# Reshaping a minibinder against a universal stress protein

An arginine on a helix marks this site, lying beside a hydrophobic patch and a strand whose backbone is open to pairing. The target is a universal stress protein from Burkholderiales, and the binder is a 67-residue miniprotein.

Target sequence: MYKRILVPVDGSDISEAALREACALAGEGGGEVRLVYVIDERAIVAGSEFGDMLGVEKAQADAAREILGRLAKNCQGAQTHLIETTSVGQGIGEAIVEEAREWGADLIVSGTHGRTGLRHLLMGSVAEGIVRSSTVPVLLVKA

Starting binder: PRRRVIKVYFDLSDLNDDDDDAWALFLARLDSAKESADLSDHDVILIQPYISDDSRGFRVNIIYRDD

The predicted pose of the binder on its target:
Amino acid sequence: MYKRILVPVDGSDISEAALREACALAGEGGGEVRLVYVIDERAIVAGSEFGDMLGVEKAQADAAREILGRLAKNCQGAQTHLIETTSVGQGIGEAIVEEAREWGADLIVSGTHGRTGLRHLLMGSVAEGIVRSSTVPVLLVKA
Amino acid sequence: PRRRVIKVYFDLSDLNDDDDDAWALFLARLDSAKESADLSDHDVILIQPYISDDSRGFRVNIIYRDD
Repeated sequence: MYKRILVPVDGSDISEAALREACALAGEGGGEVRLVYVIDERAIVAGSEFGDMLGVEKAQADAAREILGRLAKNCQGAQTHLIETTSVGQGIGEAIVEEAREWGADLIVSGTHGRTGLRHLLMGSVAEGIVRSSTVPVLLVKA
Repeated sequence: PRRRVIKVYFDLSDLNDDDDDAWALFLARLDSAKESADLSDHDVILIQPYISDDSRGFRVNIIYRDD
């Protein structure tokens, strides 16, 4: 039975399906679920002014917290956590795997694709990064 | 609903420490296993990495729900 299940989410229907699977597994074994949302600040194009960048970061964090809060209602007792990937060279999948290691997750449950996934590929780039980097089992869910 | 599990084992130890080649081979083999089983719409895939002194790879369970 899995004790600590990490669920990366991005607000997509696929990530919500992943959460449902994780919550069912945790309920069977009395495990904990942690939802994580990754803000990739490297994808933010530098604005014209420093204040514009701070405004964009706050808006992204606020939107991420809203998504996390909404999704957590679908899984009683789930924790939420916001991850920032401001480190040079760290990909989203690697950040998720590092959080799993730090928290002591024994399973990662992820959707096969994110918001922009291409359906003819086996898995999206975030899911691929997770599988390639993970030292624990990864359950991929396709909605 | 009845579940079927297809187990596929990938041993990637023979690749010359080129992680990109090992990864590309893994993805190609996984896609081939999916196509051979005609399970393009399966619900979940459990992927378990393994690394030891002499071997590395993935153990994959493709779980199909027969609705």

Initially, the binder's first helix meets that arginine, R132, while its second strand pairs with the target strand around V138 and L140. Throughout, E21 and all residues numbered above 100 belong to the target, and the others belong to the binder. Every structure and binding effect here comes from computation rather than measurement.

## Step 1

Q: What do N16→D, A24→E, V44→S and S52→E do to the starting design? Of the old residues, only V44 has steady target contacts, with L139 and V141.

A: The variant is predicted to bind better and becomes the running best. S44 keeps both contacts, and R3 replaces R65 in a salt bridge to the target's E21. The new acids find no steady partners, so the contacts leave the gain unexplained.

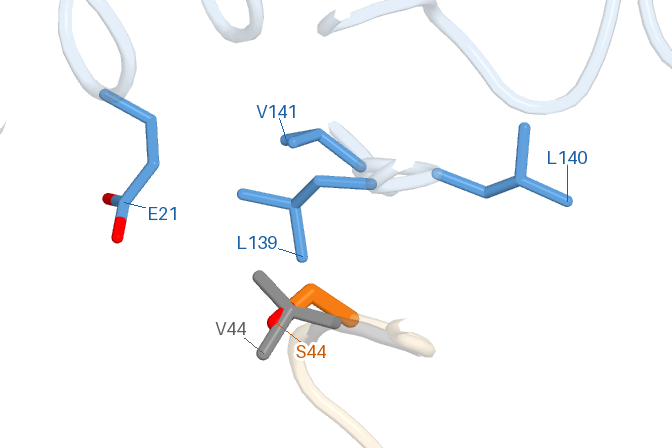
V44→S beside target L139 and V141, with the old side chain gray, the new one orange and target residues blue. Throughout, dashed lines are the polar contacts of just the one model drawn; the text goes by what most predictions agree on, which may be fewer bonds.

## Step 2

Q: L27 grazes L122 and M123, K34 rests on L122, L46 on L139, and I47 on V131. How do L27→I, K34→Q, L46→I and I47→V fare?

A: They are predicted to weaken binding greatly and are discarded. I46 and V47 keep their partners, but Q34 leaves L122, and D43 loses its backbone hydrogen bond to K142. Even conservative changes in shape may disturb the strand pairing.

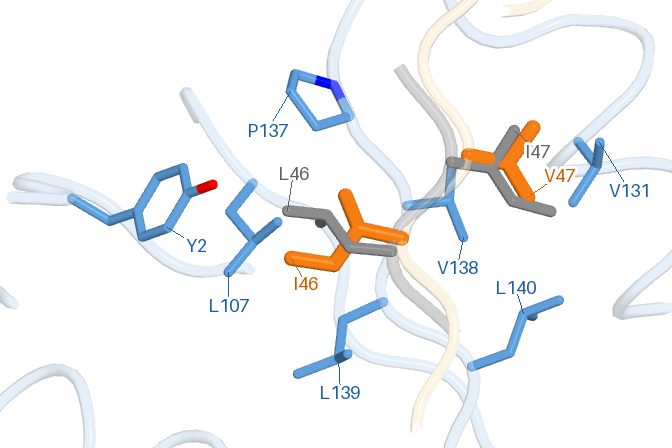
I47→V and L46→I near target V131, V138 and L139.

## Step 3

Q: What follows from W23→H, L46→F, Q48→M and P49→I? W23 lies against M123, E128, V131 and R132. L46 contacts L139, Q48 contacts P137, and P49 covers T135 and V136.

A: This design is predicted to bind far worse and is dropped. It cannot be placed reliably on the target, perhaps because the binder's helix and strand contacts are altered at once.

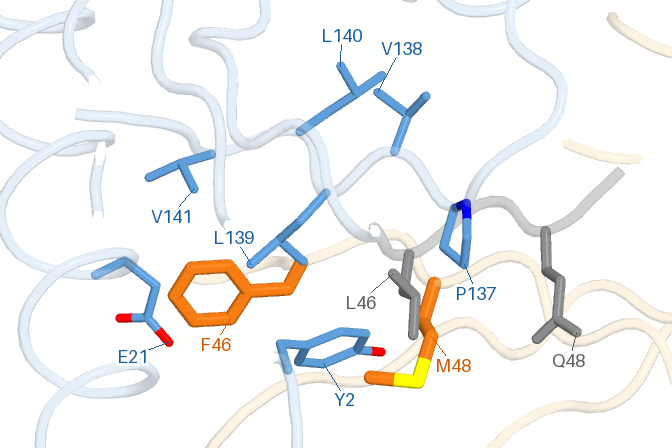
L46→F and Q48→M, overlaid on the earlier design's pose, near target P137 and L139.

## Step 4

Q: Besides its packing, W23 donates a hydrogen bond to E128, while H42 only brushes K142 and F58 brushes V131. What about W23→F, H42→P and F58→Y?

A: Together they are predicted to strengthen binding, giving a new running best. F23 lacks the hydrogen bond but still covers E128, V131 and R132. Salt bridges appear from E24 to R132 and from D41 to K142, and may outweigh E24's new closeness to the like-charged E128.

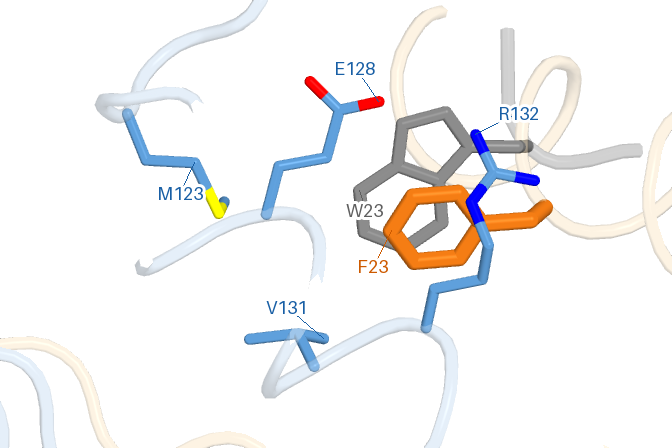
W23→F among target M123, E128, V131 and R132.

## Step 5

Q: D41 forms a salt bridge with K142, D43 bonds to that lysine's backbone, and L46 and Q48 rest on L139 and P137. What comes of D41→I, D43→V, L46→A and Q48→F?

A: The result is predicted to bind worse, so the running best stands. The backbone bond and P137 contact survive, but the salt bridge goes and A46 scarcely reaches L139. Lost charge pairing and thinner packing probably contribute.

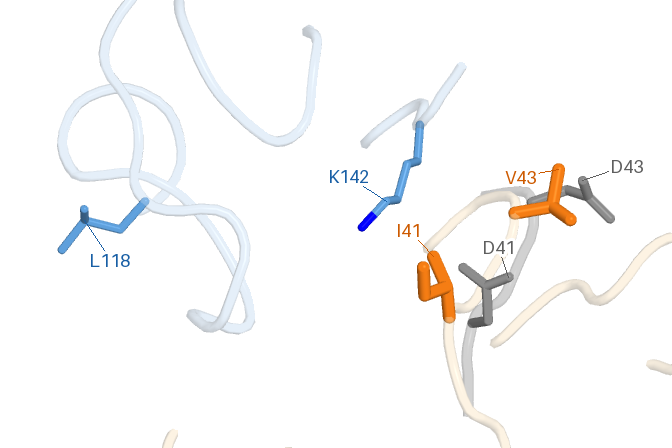
D43→V and D41→I near target L118 and K142.

## Step 6

Q: How does the binder respond to F23→Y, E24→D, F26→K and I45→L? F23 covers E128, V131 and R132, E24 pairs with R132, F26 skims V131, and I45 bonds to L140 through the backbone.

A: It is predicted to bind much worse, and the set is rejected. L45 keeps its backbone bond, but Y23 holds only R132 and K26 has no steady partner. The shorter D24 loses the salt bridge while staying near E128, plausibly leaving repulsion uncompensated.

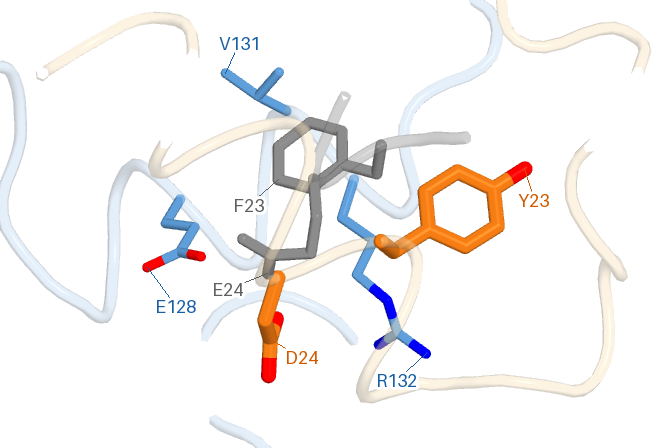
F23→Y and E24→D beside target E128, V131 and R132.

## Step 7

Q: R3 currently lacks a steady partner, F23 and E24 engage the target helix around R132, and P49 sits against T135 and V136. What happens with R3→N, F23→M, E24→Y and P49→A?

A: These substitutions are predicted to weaken binding sharply and are not kept. No dependable model of the complex emerges. Removing an aromatic ring, a salt bridge and a rigid proline together may leave too little anchorage.

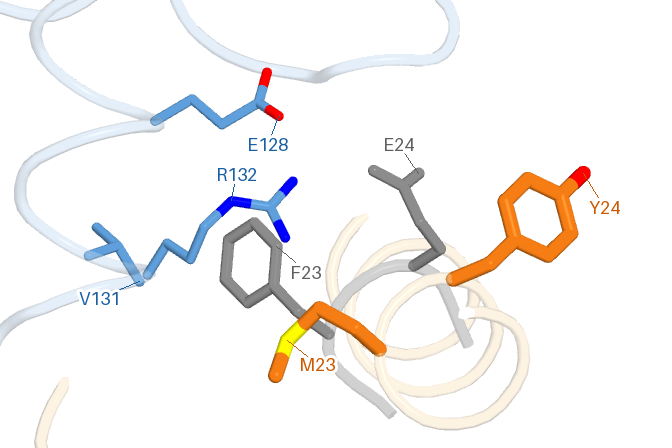
F23→M and E24→Y, overlaid on the earlier design's pose, beside target E128, V131 and R132.

## Step 8

Q: What of F23→W, E24→A, K34→M and S44→L? F23 and E24 both meet R132, K34 leans on L122, and S44 touches V141.

A: Predicted binding is about the same, and the running best stays. W23 regains M123 and the hydrogen bond to E128, and L44 reaches the target's E21, L139 and V141. These gains may offset A24 losing the salt bridge and M34 leaving L122.

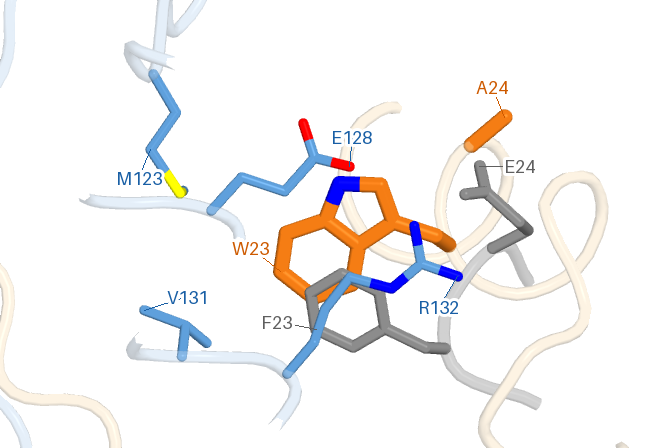
F23→W and E24→A with target M123, E128, V131 and R132.

## Step 9

Q: E24 pairs with R132 close to E128, F26 lightly touches V131, and Q48 lies on P137. Where do E24→N, F26→Y and Q48→F lead?

A: The variant is predicted to bind far worse and is set aside. Neutral N24 loses both attraction and repulsion, while Y26 and F48 keep the old contacts. Step 8 gives up the same salt bridge at no net cost, so the contacts do not fully explain this drop.

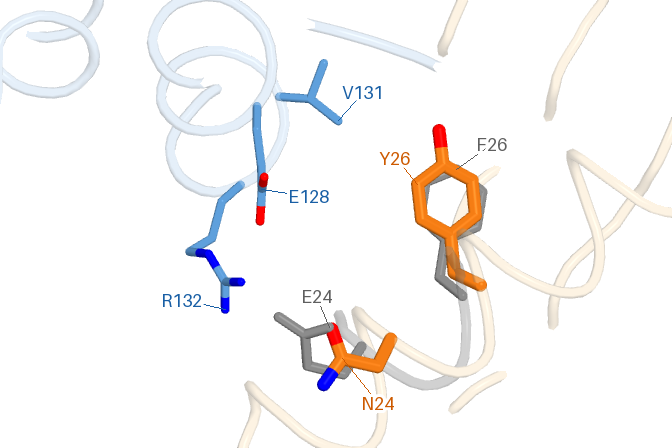
E24→N and F26→Y near target E128, V131 and R132.

## Step 10

Q: What is the effect of F26→L, L30→M, K34→R and Y58→G? L30 and K34 press against L122, while F26 and Y58 graze V131.

A: They are predicted to weaken binding severely, and none is retained. All the new residues lack steady target contacts, and F23 and E24 let go of R132. Removing two aromatic rings may disturb the binder's own core and shift its helix.

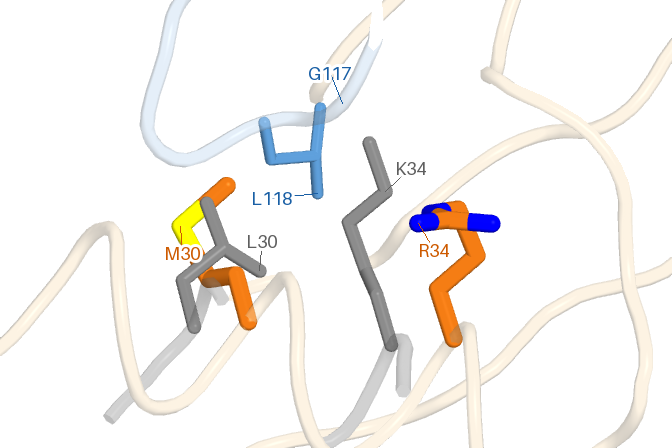
K34→R and L30→M near target G117 and L118, with the old binder overlaid on the new pose.

## Step 11

Q: K34 contacts L122, D41 and D43 hold K142 by charge and backbone respectively, and L46 meets L139. How do K34→Y, D41→G, D43→R and L46→V compare?

A: This version is predicted to bind worse than the running best, which stays. Y34 gains a hydrogen bond to K142, R43 keeps the backbone bond, and V46 still meets L139. The salt bridge disappears, however, and trading two acids for glycine and arginine probably suits the nearby target lysine poorly.

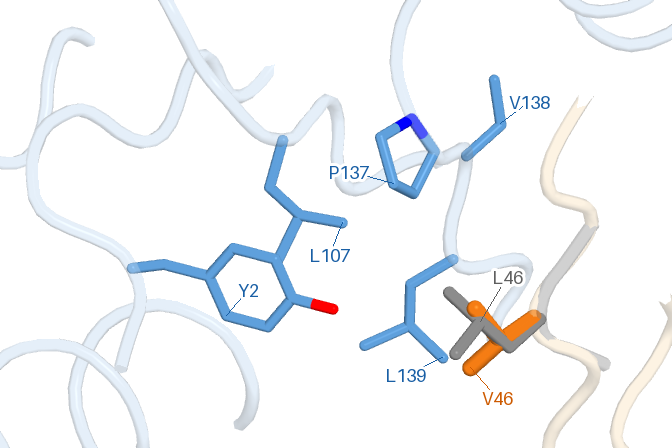
L46→V beside target P137, V138 and L139.

## Step 12

Q: What do F23→K, P49→L and R65→K bring? F23 spans E128, V131 and R132, P49 fits against T135 and V136, and R65 currently pairs with the target's E21.

A: The design is predicted to bind much worse and is discarded. K65 preserves the salt bridge, but K23 touches only R132 and L49 has no steady contact. Lost nonpolar packing at both positions is a likely cause.

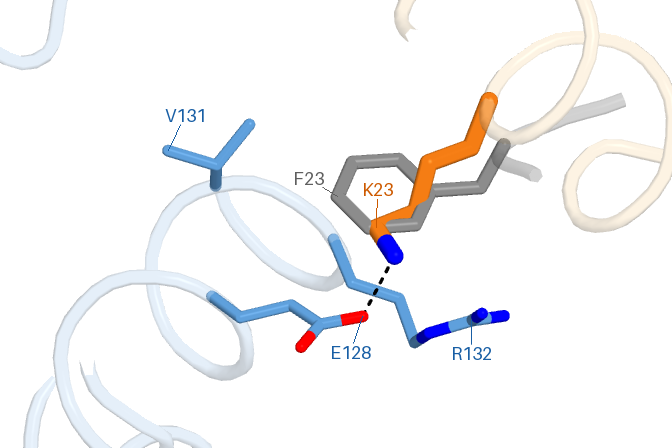
F23→K facing target E128, V131 and R132.

## Step 13

Q: R3 has no steady contact, F23 lies across the target helix, and D31 skims R119, H120 and L122. What follows R3→H, F23→D and D31→W?

A: The combination is predicted to weaken binding and is dropped. D23 gains a salt bridge to R132 as E24 loses its own, and W31 settles on L122. Exchanging one bridge for another apparently cannot replace the ring's coverage of E128 and V131.

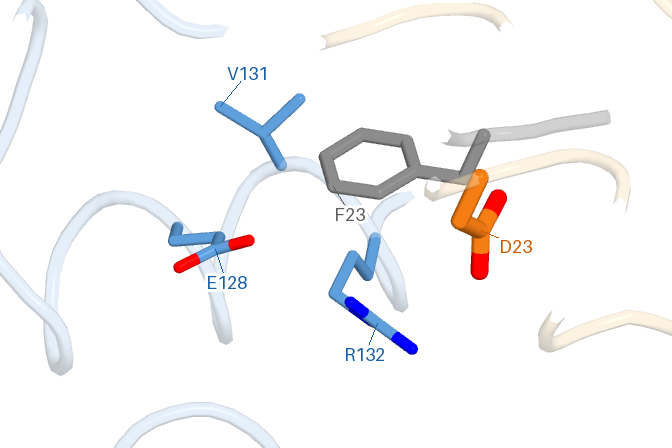
F23→D beside target E128, V131 and R132.

## Step 14

Q: How do D19→W, E24→T and I47→P turn out? D19 has no steady partner, E24 pairs with R132, and I47 touches V131 while bonding to the backbone of V138.

A: The variant is predicted to bind far worse and goes no further. Its position on the target is uncertain. Proline lacks a backbone NH and tends to disrupt strand pairing, making I47→P a suspect, though it is not tested alone.

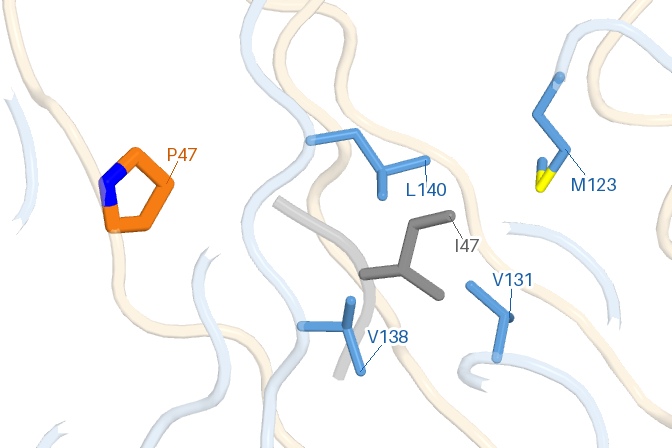
I47→P, overlaid on the earlier design's pose, near target V131, V138 and L140.

## Step 15

Q: F23 covers E128, V131 and R132, P49 meets T135 and V136, and R65 pairs with the target's E21. What about F23→G, P49→H and R65→K?

A: They are predicted to weaken binding, leaving the running best in place. K65 keeps its bridge, but G23 only grazes R132, H49 only grazes S134, and D20 loses its salt bridge to R132. F26 and L27 now contact V131, perhaps partly compensating for the missing ring.

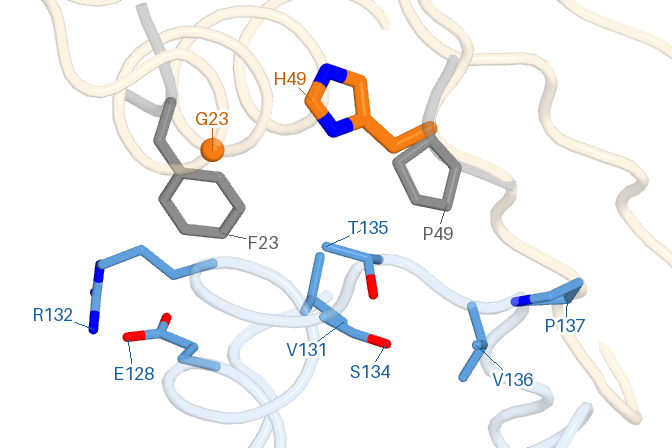
F23→G and P49→H with target V131, R132, S134, T135 and V136.

## Step 16

Q: What results from L27→M, L46→T, P49→S and R65→M? L27 brushes L121, M123 and E128, L46 rests on L139, P49 on T135 and V136, and R65 pairs with the target's E21.

A: This binder is predicted to bind much worse and is rejected. M27 makes firmer contact with M123, but T46 and S49 hardly reach the target, and M65 loses the salt bridge. Small polar side chains seem poorly matched to this largely nonpolar stretch.

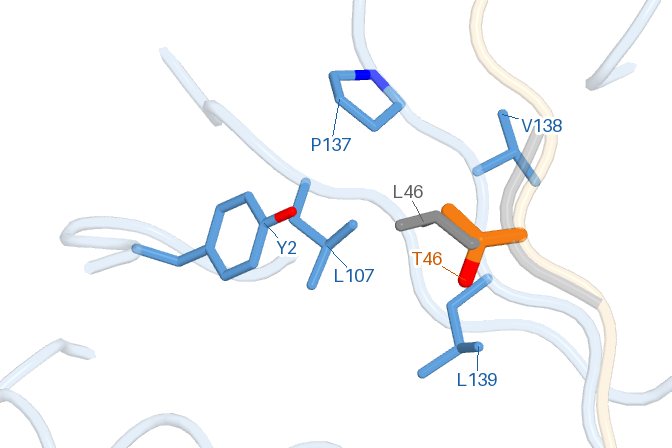
L46→T near target P137, V138 and L139.

## Step 17

Q: K34 leans on L122, while A28, I51 and I62 have no steady target contacts. What do A28→E, K34→M, I51→D and I62→V do?

A: They are predicted to strengthen binding, and the variant becomes the running best. E28 lies against R119, L30 meets L118, and M34 lightly touches that leucine too. A closer fit around L118 and R119 may be responsible, though no substitution can be credited alone.

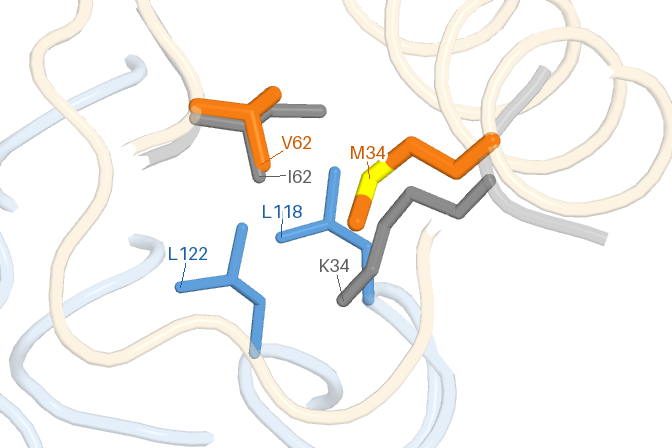
K34→M and I62→V with target L118 and L122.

## The resulting design

The overall best carries the substitutions of steps 1, 4 and 17. It is predicted to bind far better than the start, with a confidently modelled interface.

Final binder: PRRRVIKVYFDLSDLDDDDDDAFELFLERLDSAMESADLSDPDSILIQPYDEDDSRGYRVNVIYRDD

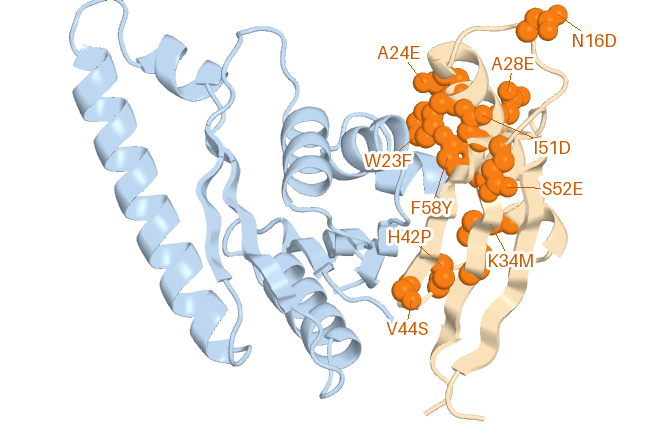
The whole final complex, with the target pale blue, the binder pale orange and side chains that differ from the start as orange spheres.

## What this target wants

The predictions favor a binder strand whose positions 43, 45 and 47 bond to the backbone of the target's K142, L140 and V138. Along it, they favor leucine at 46 against L139, isoleucine at 47 against V131, and proline at 49 against T135 and V136. Q48 covers P137, and serine suffices at 44.

On the binder's helix, they favor phenylalanine or tryptophan at 23, spanning E128, V131 and R132, with L30 meeting L118. Acidic side chains suit the basic rim: D20 and E24 at R132, E24, E28 and D31 around R119, and D41 at K142. The binder's R3 and R65 complement the target's E21.

Because substitutions come in groups, individual preferences remain inferences. With that caution, the predictions argue against small, charged or more polar residues at 23, alanine or threonine at 46, proline at 47, replacing P49 or D41, and stripping the aromatic rings from 26 and 58.